A minibinder against an antitoxin VbhA domain-containing protein

The surface covered on the target, an antitoxin VbhA domain-containing protein, was helical, with a patch of leucine, valine and alanine bordered by polar and charged side chains. An 80-residue minibinder lay across it, using mainly its second and third helices. All structures here were computed, so every effect on binding is a prediction, not a measurement.

Target sequence: MEHEKILVHETTLEHALDVAIANQKEAQRLLDGAKAAFAAGDISEERVLQLESLLAVAAEDVKRVTKEQ

Starting binder: SELLDKLIKLAEEIRDLASELEDDPEIVRMSQIVLDRIERVVESGEDDEEELEKLIKYAEFFKEFLKKAVEKERARRENQ

Predicted structure:
């Protein structure tokens, strides 16, 4: 229980990095899929542009969390 | 701070709009990624105004995207 309090602090920082990395990976996957769907005529360019912006936000999040460590 | 309060309000608006789009799993995932970023910034108490304003501008851009998607979804429902 006291051991858990110490781990929660370090785990919180590791969770932030893990979440940011997972979000970047998911944003990249979504963007790759959206580019393929746009090329096939299944979705609009607007979704591709949103996912490019989302990936940039996720990449900046990883960079910031890494720097804070 | 005023900028953090604005982000909190944008997060609430994004969550509300996304709730109308629960059948689009990609929009749900995009929305969660955006909300995770905003939550982290708010919880940390970020005070770099340039960084806060950049995130606010992005959140507003994403909110407008969701509004268009909600309008499209509402029109689809009316055609059923």

At the start, binder Met30, Ile33 and Tyr58 gathered around target Leu54, while binder Phe61 and Phe65 rested against target Gln50. Salt bridges ringed this center. Each mutant was made from the best design so far, called the parent, and compared with it.

Scoring Val34Phe suggested far poorer predicted binding to the target. Binder Val34, on helix 2, had only grazed target Leu54, and the mutant could not be placed reliably on the target. Probably there was too little room for an aromatic ring. The parent was kept.

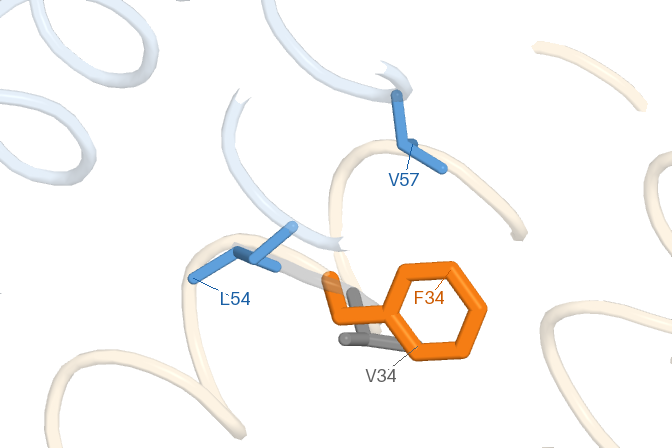
Val34Phe is laid onto the parent's pose near target Leu54 and Val57, with the old side chain gray, the new one orange and target residues blue. The close-ups each come from a single predicted structure, whose polar contacts are dashed; a bond that most other predictions lack is treated as absent in the text.

Predicted affinity after Asp24Arg and Phe65Val stood far below the parent's, and both were dropped. Asp24, in a binder loop, had formed a salt bridge with target Arg47, and Phe65 on helix 3 had covered target Glu46 and Gln50. No dependable complex emerged. Repulsion between arginines or the loss of aromatic surface could each have been responsible.

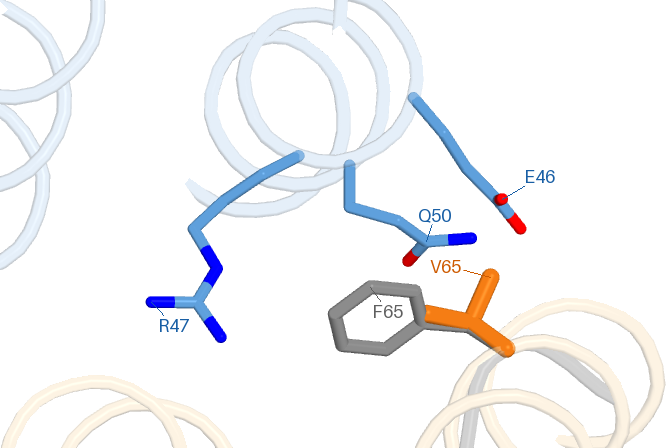
Phe65Val is overlaid on the parent's pose beside target Glu46, Arg47 and Gln50.

Ile27Gln and Ile33Glu were logged together, and modeled affinity worsened greatly. On binder helix 2, Ile27 had leaned on target Arg47, while Ile33 had nestled among target Asn23, Glu26, Ala27 and Leu54. The mutant's position was uncertain. Both replacements made hydrophobic contacts polar, and one may have brought a negative charge near target Glu26, but their effects could not be separated. Neither was kept.

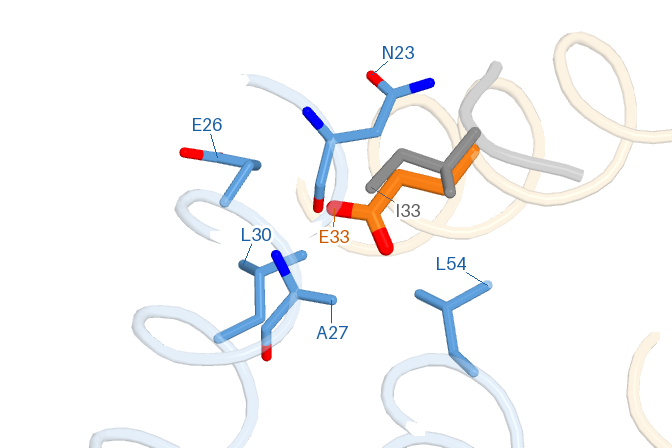
Ile33Glu is overlaid on the parent's pose among target Asn23, Glu26, Ala27 and Leu54.

Evaluation of Met30Tyr predicted much weaker binding, so methionine stayed. From binder helix 2 it had fitted against target Gln50, Leu51 and Leu54, whereas the mutant found no convincing fit. A flexible methionine can follow a hollow that a rigid ring with a polar tip presumably could not.

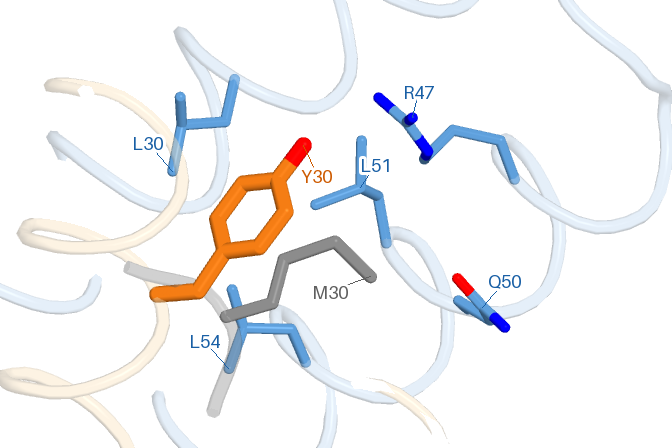
Met30Tyr is shown with target Gln50, Leu51 and Leu54.

Computed affinity after Arg29Ser stood above that of the parent. Arg29 on binder helix 2 had lain against target Glu26 and formed a salt bridge with it; serine kept the contact and made a hydrogen bond instead. Elsewhere, binder Asp24 lost its bridge to target Arg47, and binder Met30 and Tyr58 drew away from target Gln50 and Leu54, respectively. The contacts did not readily explain the gain, although a short side chain gives up less freedom on binding. This mutant became the parent.

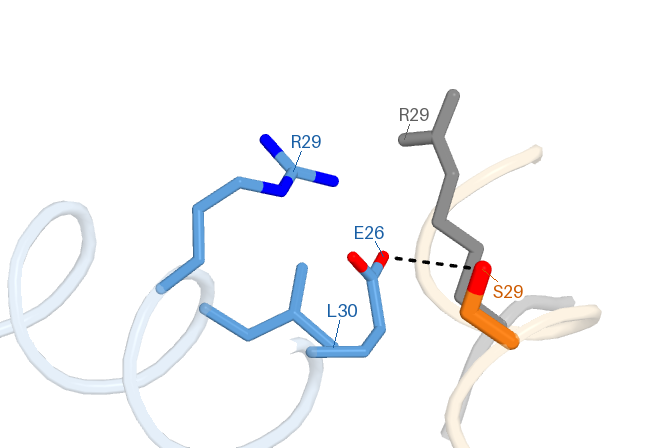
Arg29Ser is shown with target Glu26, Arg29 and Leu30.

With Asp36Glu and Phe62Trp, predicted affinity worsened sharply. Asp36 on binder helix 2 had hydrogen-bonded to target Asn23, and Phe62 on helix 3 had just brushed target Gln50. The mutant had no trustworthy bound arrangement. Either larger side chain might have disturbed the fit, and the pair was discarded.

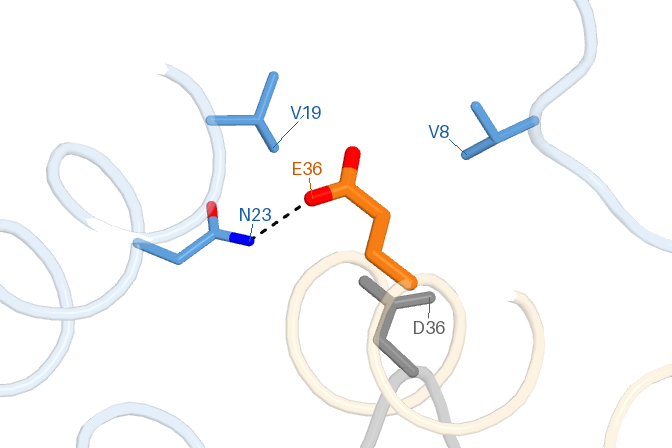
Asp36Glu is shown with target Val8, Val19 and Asn23.

Scoring Ile33His pointed to far poorer modeled binding, and the parent stood. Binder Ile33 had filled the space between target Asn23, Glu26, Ala27 and Leu54, and with histidine the complex became ill defined. As a lone replacement, it implied that a flat, polar ring was a poor substitute for a branched hydrocarbon here.

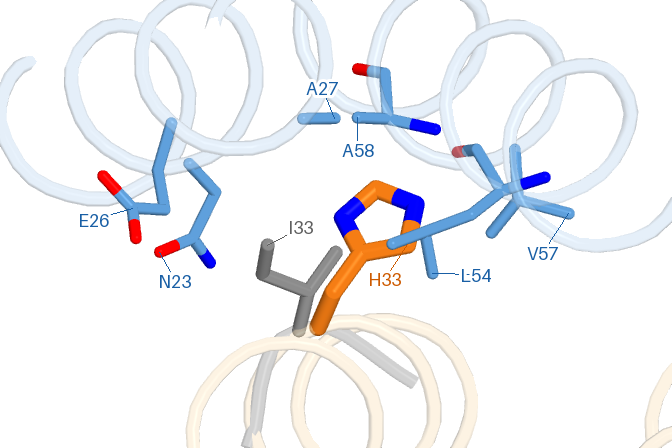
Ile33His is overlaid on the parent's pose near target Asn23, Glu26, Ala27 and Leu54.

Expected affinity after Asp36Ser fell below the parent's. Serine preserved the hydrogen bond from binder helix 2 to target Asn23, but distant binder Lys68 lost its salt bridge with target Glu46. The local contacts offered no clear cause, and the hydrogen bond alone apparently did not account for aspartate's value. Aspartate was retained.

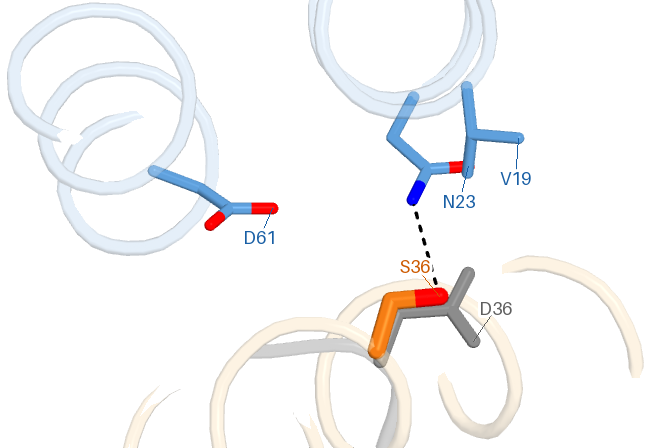
Asp36Ser is shown with target Val19, Asn23 and Asp61.

Glu46Trp was logged, and modeled affinity was roughly maintained. Glu46, in the loop between binder helices 2 and 3, had made a salt bridge with target Arg64; tryptophan merely skimmed target Arg64 and Glu68. Meanwhile binder Asp24 recovered its bridge to target Arg47, and binder Tyr58 and Phe65 settled against target Leu54 and Glu46, respectively. These gains may have offset the loss. The replacement was not carried forward.

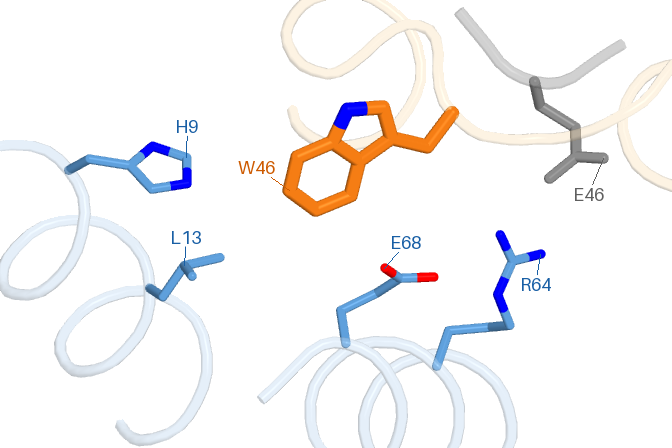
Glu46Trp is shown with target His9, Leu13, Arg64 and Glu68.

Assessment of Tyr58Trp predicted much poorer binding. On binder helix 3, both rings lay against target Ser53 and Val57, and the mutant even added a hydrogen bond from binder Ser44 to target Arg64. The contacts therefore left the drop unexplained, though the larger ring may have fitted less comfortably. Tyrosine stayed.

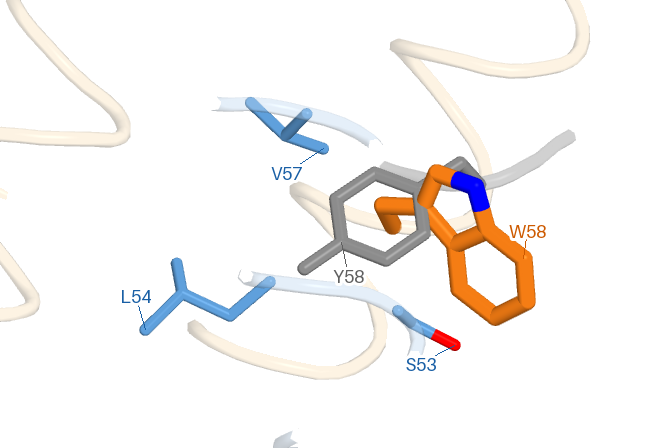
Tyr58Trp is shown with target Ser53, Leu54 and Val57.

Predicted affinity after Arg37Ala rose above the parent's. Arg37 on binder helix 2 had pressed against target Val57 and Asp61, with its positive charge close to that of target Arg64. Alanine still touched target Asp61, and relief of the repulsion plausibly helped. Binder Val41 now met target Arg64 and binder Tyr58 regained target Leu54, although binder Lys68 lost its bridge to target Glu46. The mutant became the parent, carrying Arg29Ser with it.

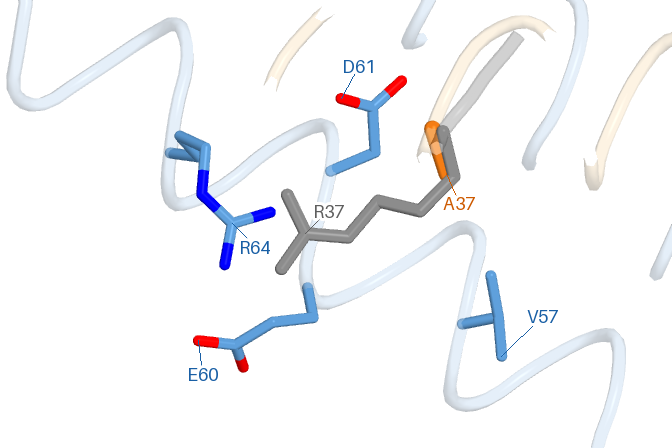
Arg37Ala is shown with target Val57, Glu60, Asp61 and Arg64.

When Ser29His and Ile33Leu were entered on binder helix 2, computed affinity worsened greatly. Serine had hydrogen-bonded to target Glu26, and isoleucine had occupied its niche by target Asn23, Glu26, Ala27 and Leu54. The mutant could not be positioned with confidence. Leucine is also hydrophobic but branches differently, so shape may have mattered, yet the histidine could equally have been responsible. Both were set aside.

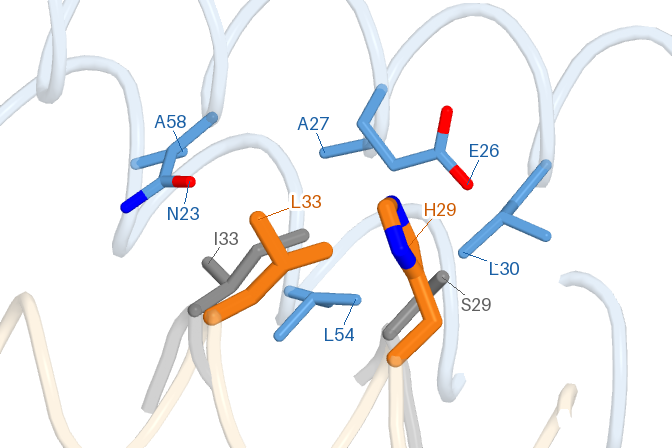
Ser29His and Ile33Leu are overlaid on the parent's pose near target Asn23, Glu26, Leu30 and Leu54.

Scoring Val34Ala with Val41Ala suggested better predicted binding to the target. Both alanines on binder helix 2 kept the valines' contacts, position 34 lightly with target Leu54 and position 41 with target Arg64. Binder Phe61 gained packing against target Leu49 and Ser53 and a backbone hydrogen bond with target Gln50, while binder Ser29 parted from target Glu26. Smaller side chains may have let the binder settle differently, though neither replacement could be credited alone. Both passed into the new parent.

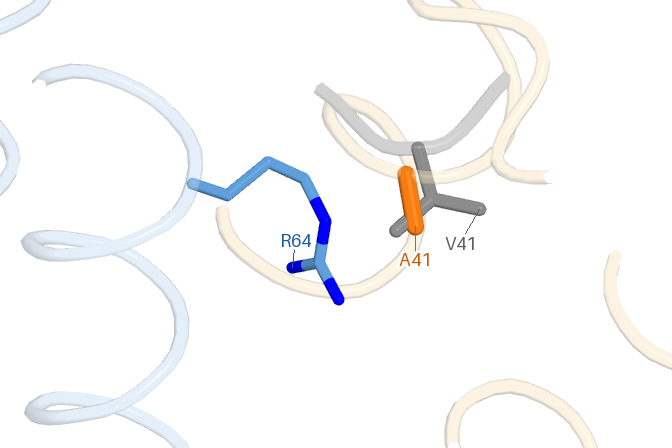
Val41Ala is shown with target Arg64.

Modeled affinity after Ile33His, repeated in this background, stood far below the parent's. Binder Ile33 had still been seated against target Asn23, Glu26, Ala27 and Leu54, and histidine again left no reliable complex. Trimming nearby side chains had evidently not made the ring acceptable, and isoleucine remained.

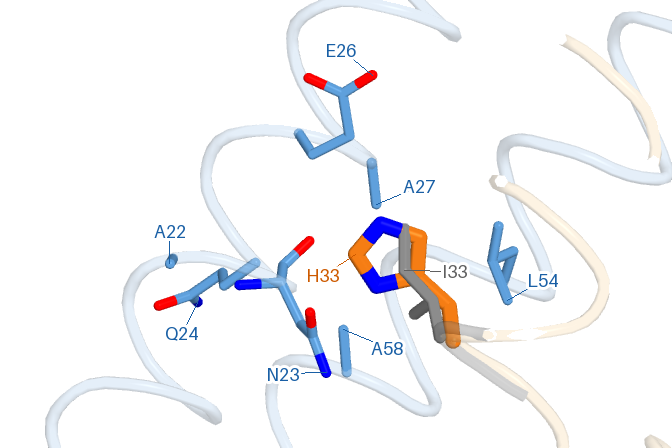
Ile33His is overlaid on the parent's pose among target Asn23, Ala27, Leu54 and Ala58.

Phe62Pro was logged, and predicted affinity worsened steeply. This position on binder helix 3 traded a glancing contact with target Gln50 for one with target Leu54. Binder Met30, Tyr58 and Phe61 lost their packing against target Leu51, Leu54 and Leu49, respectively. Binder Ser29 regained its contact and hydrogen bond with target Glu26, and binder Lys54 formed a salt bridge with target Glu60, but these did not compensate. Proline lacks the backbone hydrogen a helix uses for bonding, so it probably distorted helix 3, and the missing ring may have loosened the binder's own packing. The parent was kept.

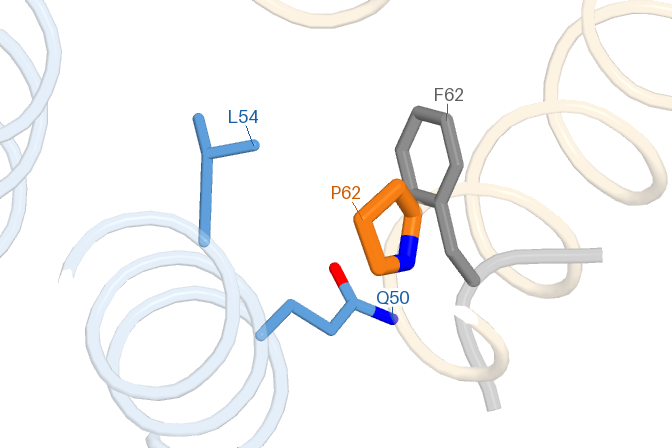
Phe62Pro is shown with target Gln50 and Leu54.

Evaluation of Arg40Glu predicted far weaker binding, and the replacement was dropped. Arg40 on binder helix 2 had stretched along target Asp61 and Val65, forming a salt bridge with the aspartate. The mutant had no well-defined placement, most likely because reversing the charge turned attraction into repulsion.

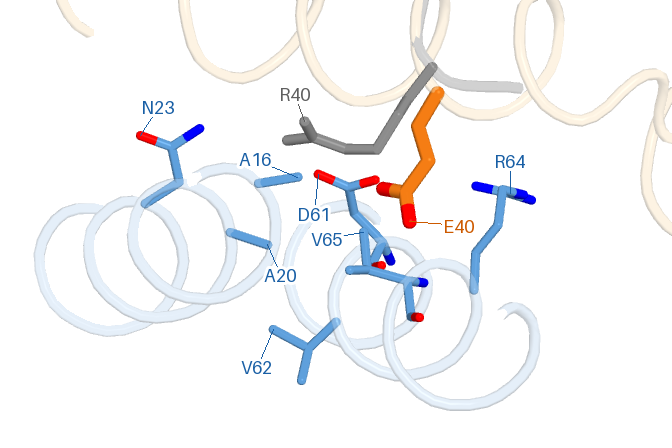
Arg40Glu is overlaid on the parent's pose near target Asp61, Arg64 and Val65.

The best design overall carried Arg29Ser, Val34Ala, Arg37Ala and Val41Ala. Its predicted binding was far better than that of the starting binder, and its interface was modeled with confidence.

Final binder: SELLDKLIKLAEEIRDLASELEDDPEIVSMSQIALDAIERAVESGEDDEEELEKLIKYAEFFKEFLKKAVEKERARRENQ

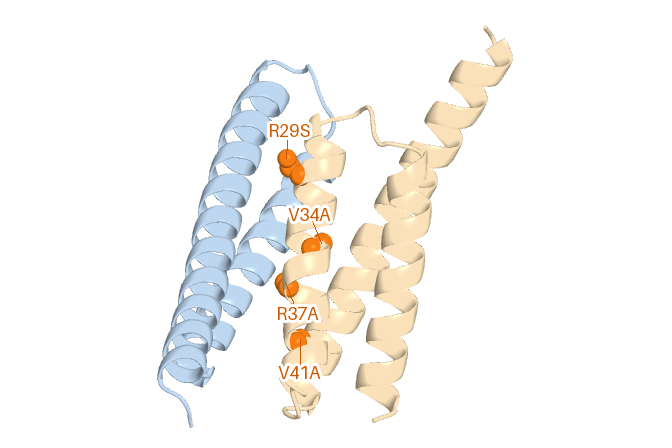
The final complex is shown with the target pale blue, the binder pale orange and the side chains that differ from the start as orange spheres.

The predictions favored a hydrophobic center of binder Met30, Ile33 and Tyr58 around target Leu54, extended by binder Phe61 and Phe65 at target Gln50. Around it, they favored aspartate at binder position 36, facing target Asn23, and arginine at 40, facing target Asp61. The best model also had salt bridges from binder Glu26, Glu46 and Lys68 to target Arg47, Arg64 and Glu46, respectively, though binder position 46 tolerated tryptophan.

Every predicted gain came from smaller side chains on binder helix 2: serine at 29, alanine at 37, and alanines at 34 and 41 as a pair. The predictions argued against added rings at binder positions 30, 33 and 34, a larger ring at 58, proline at 62, an acid at 40, and an arginine at 37 close to target Arg64.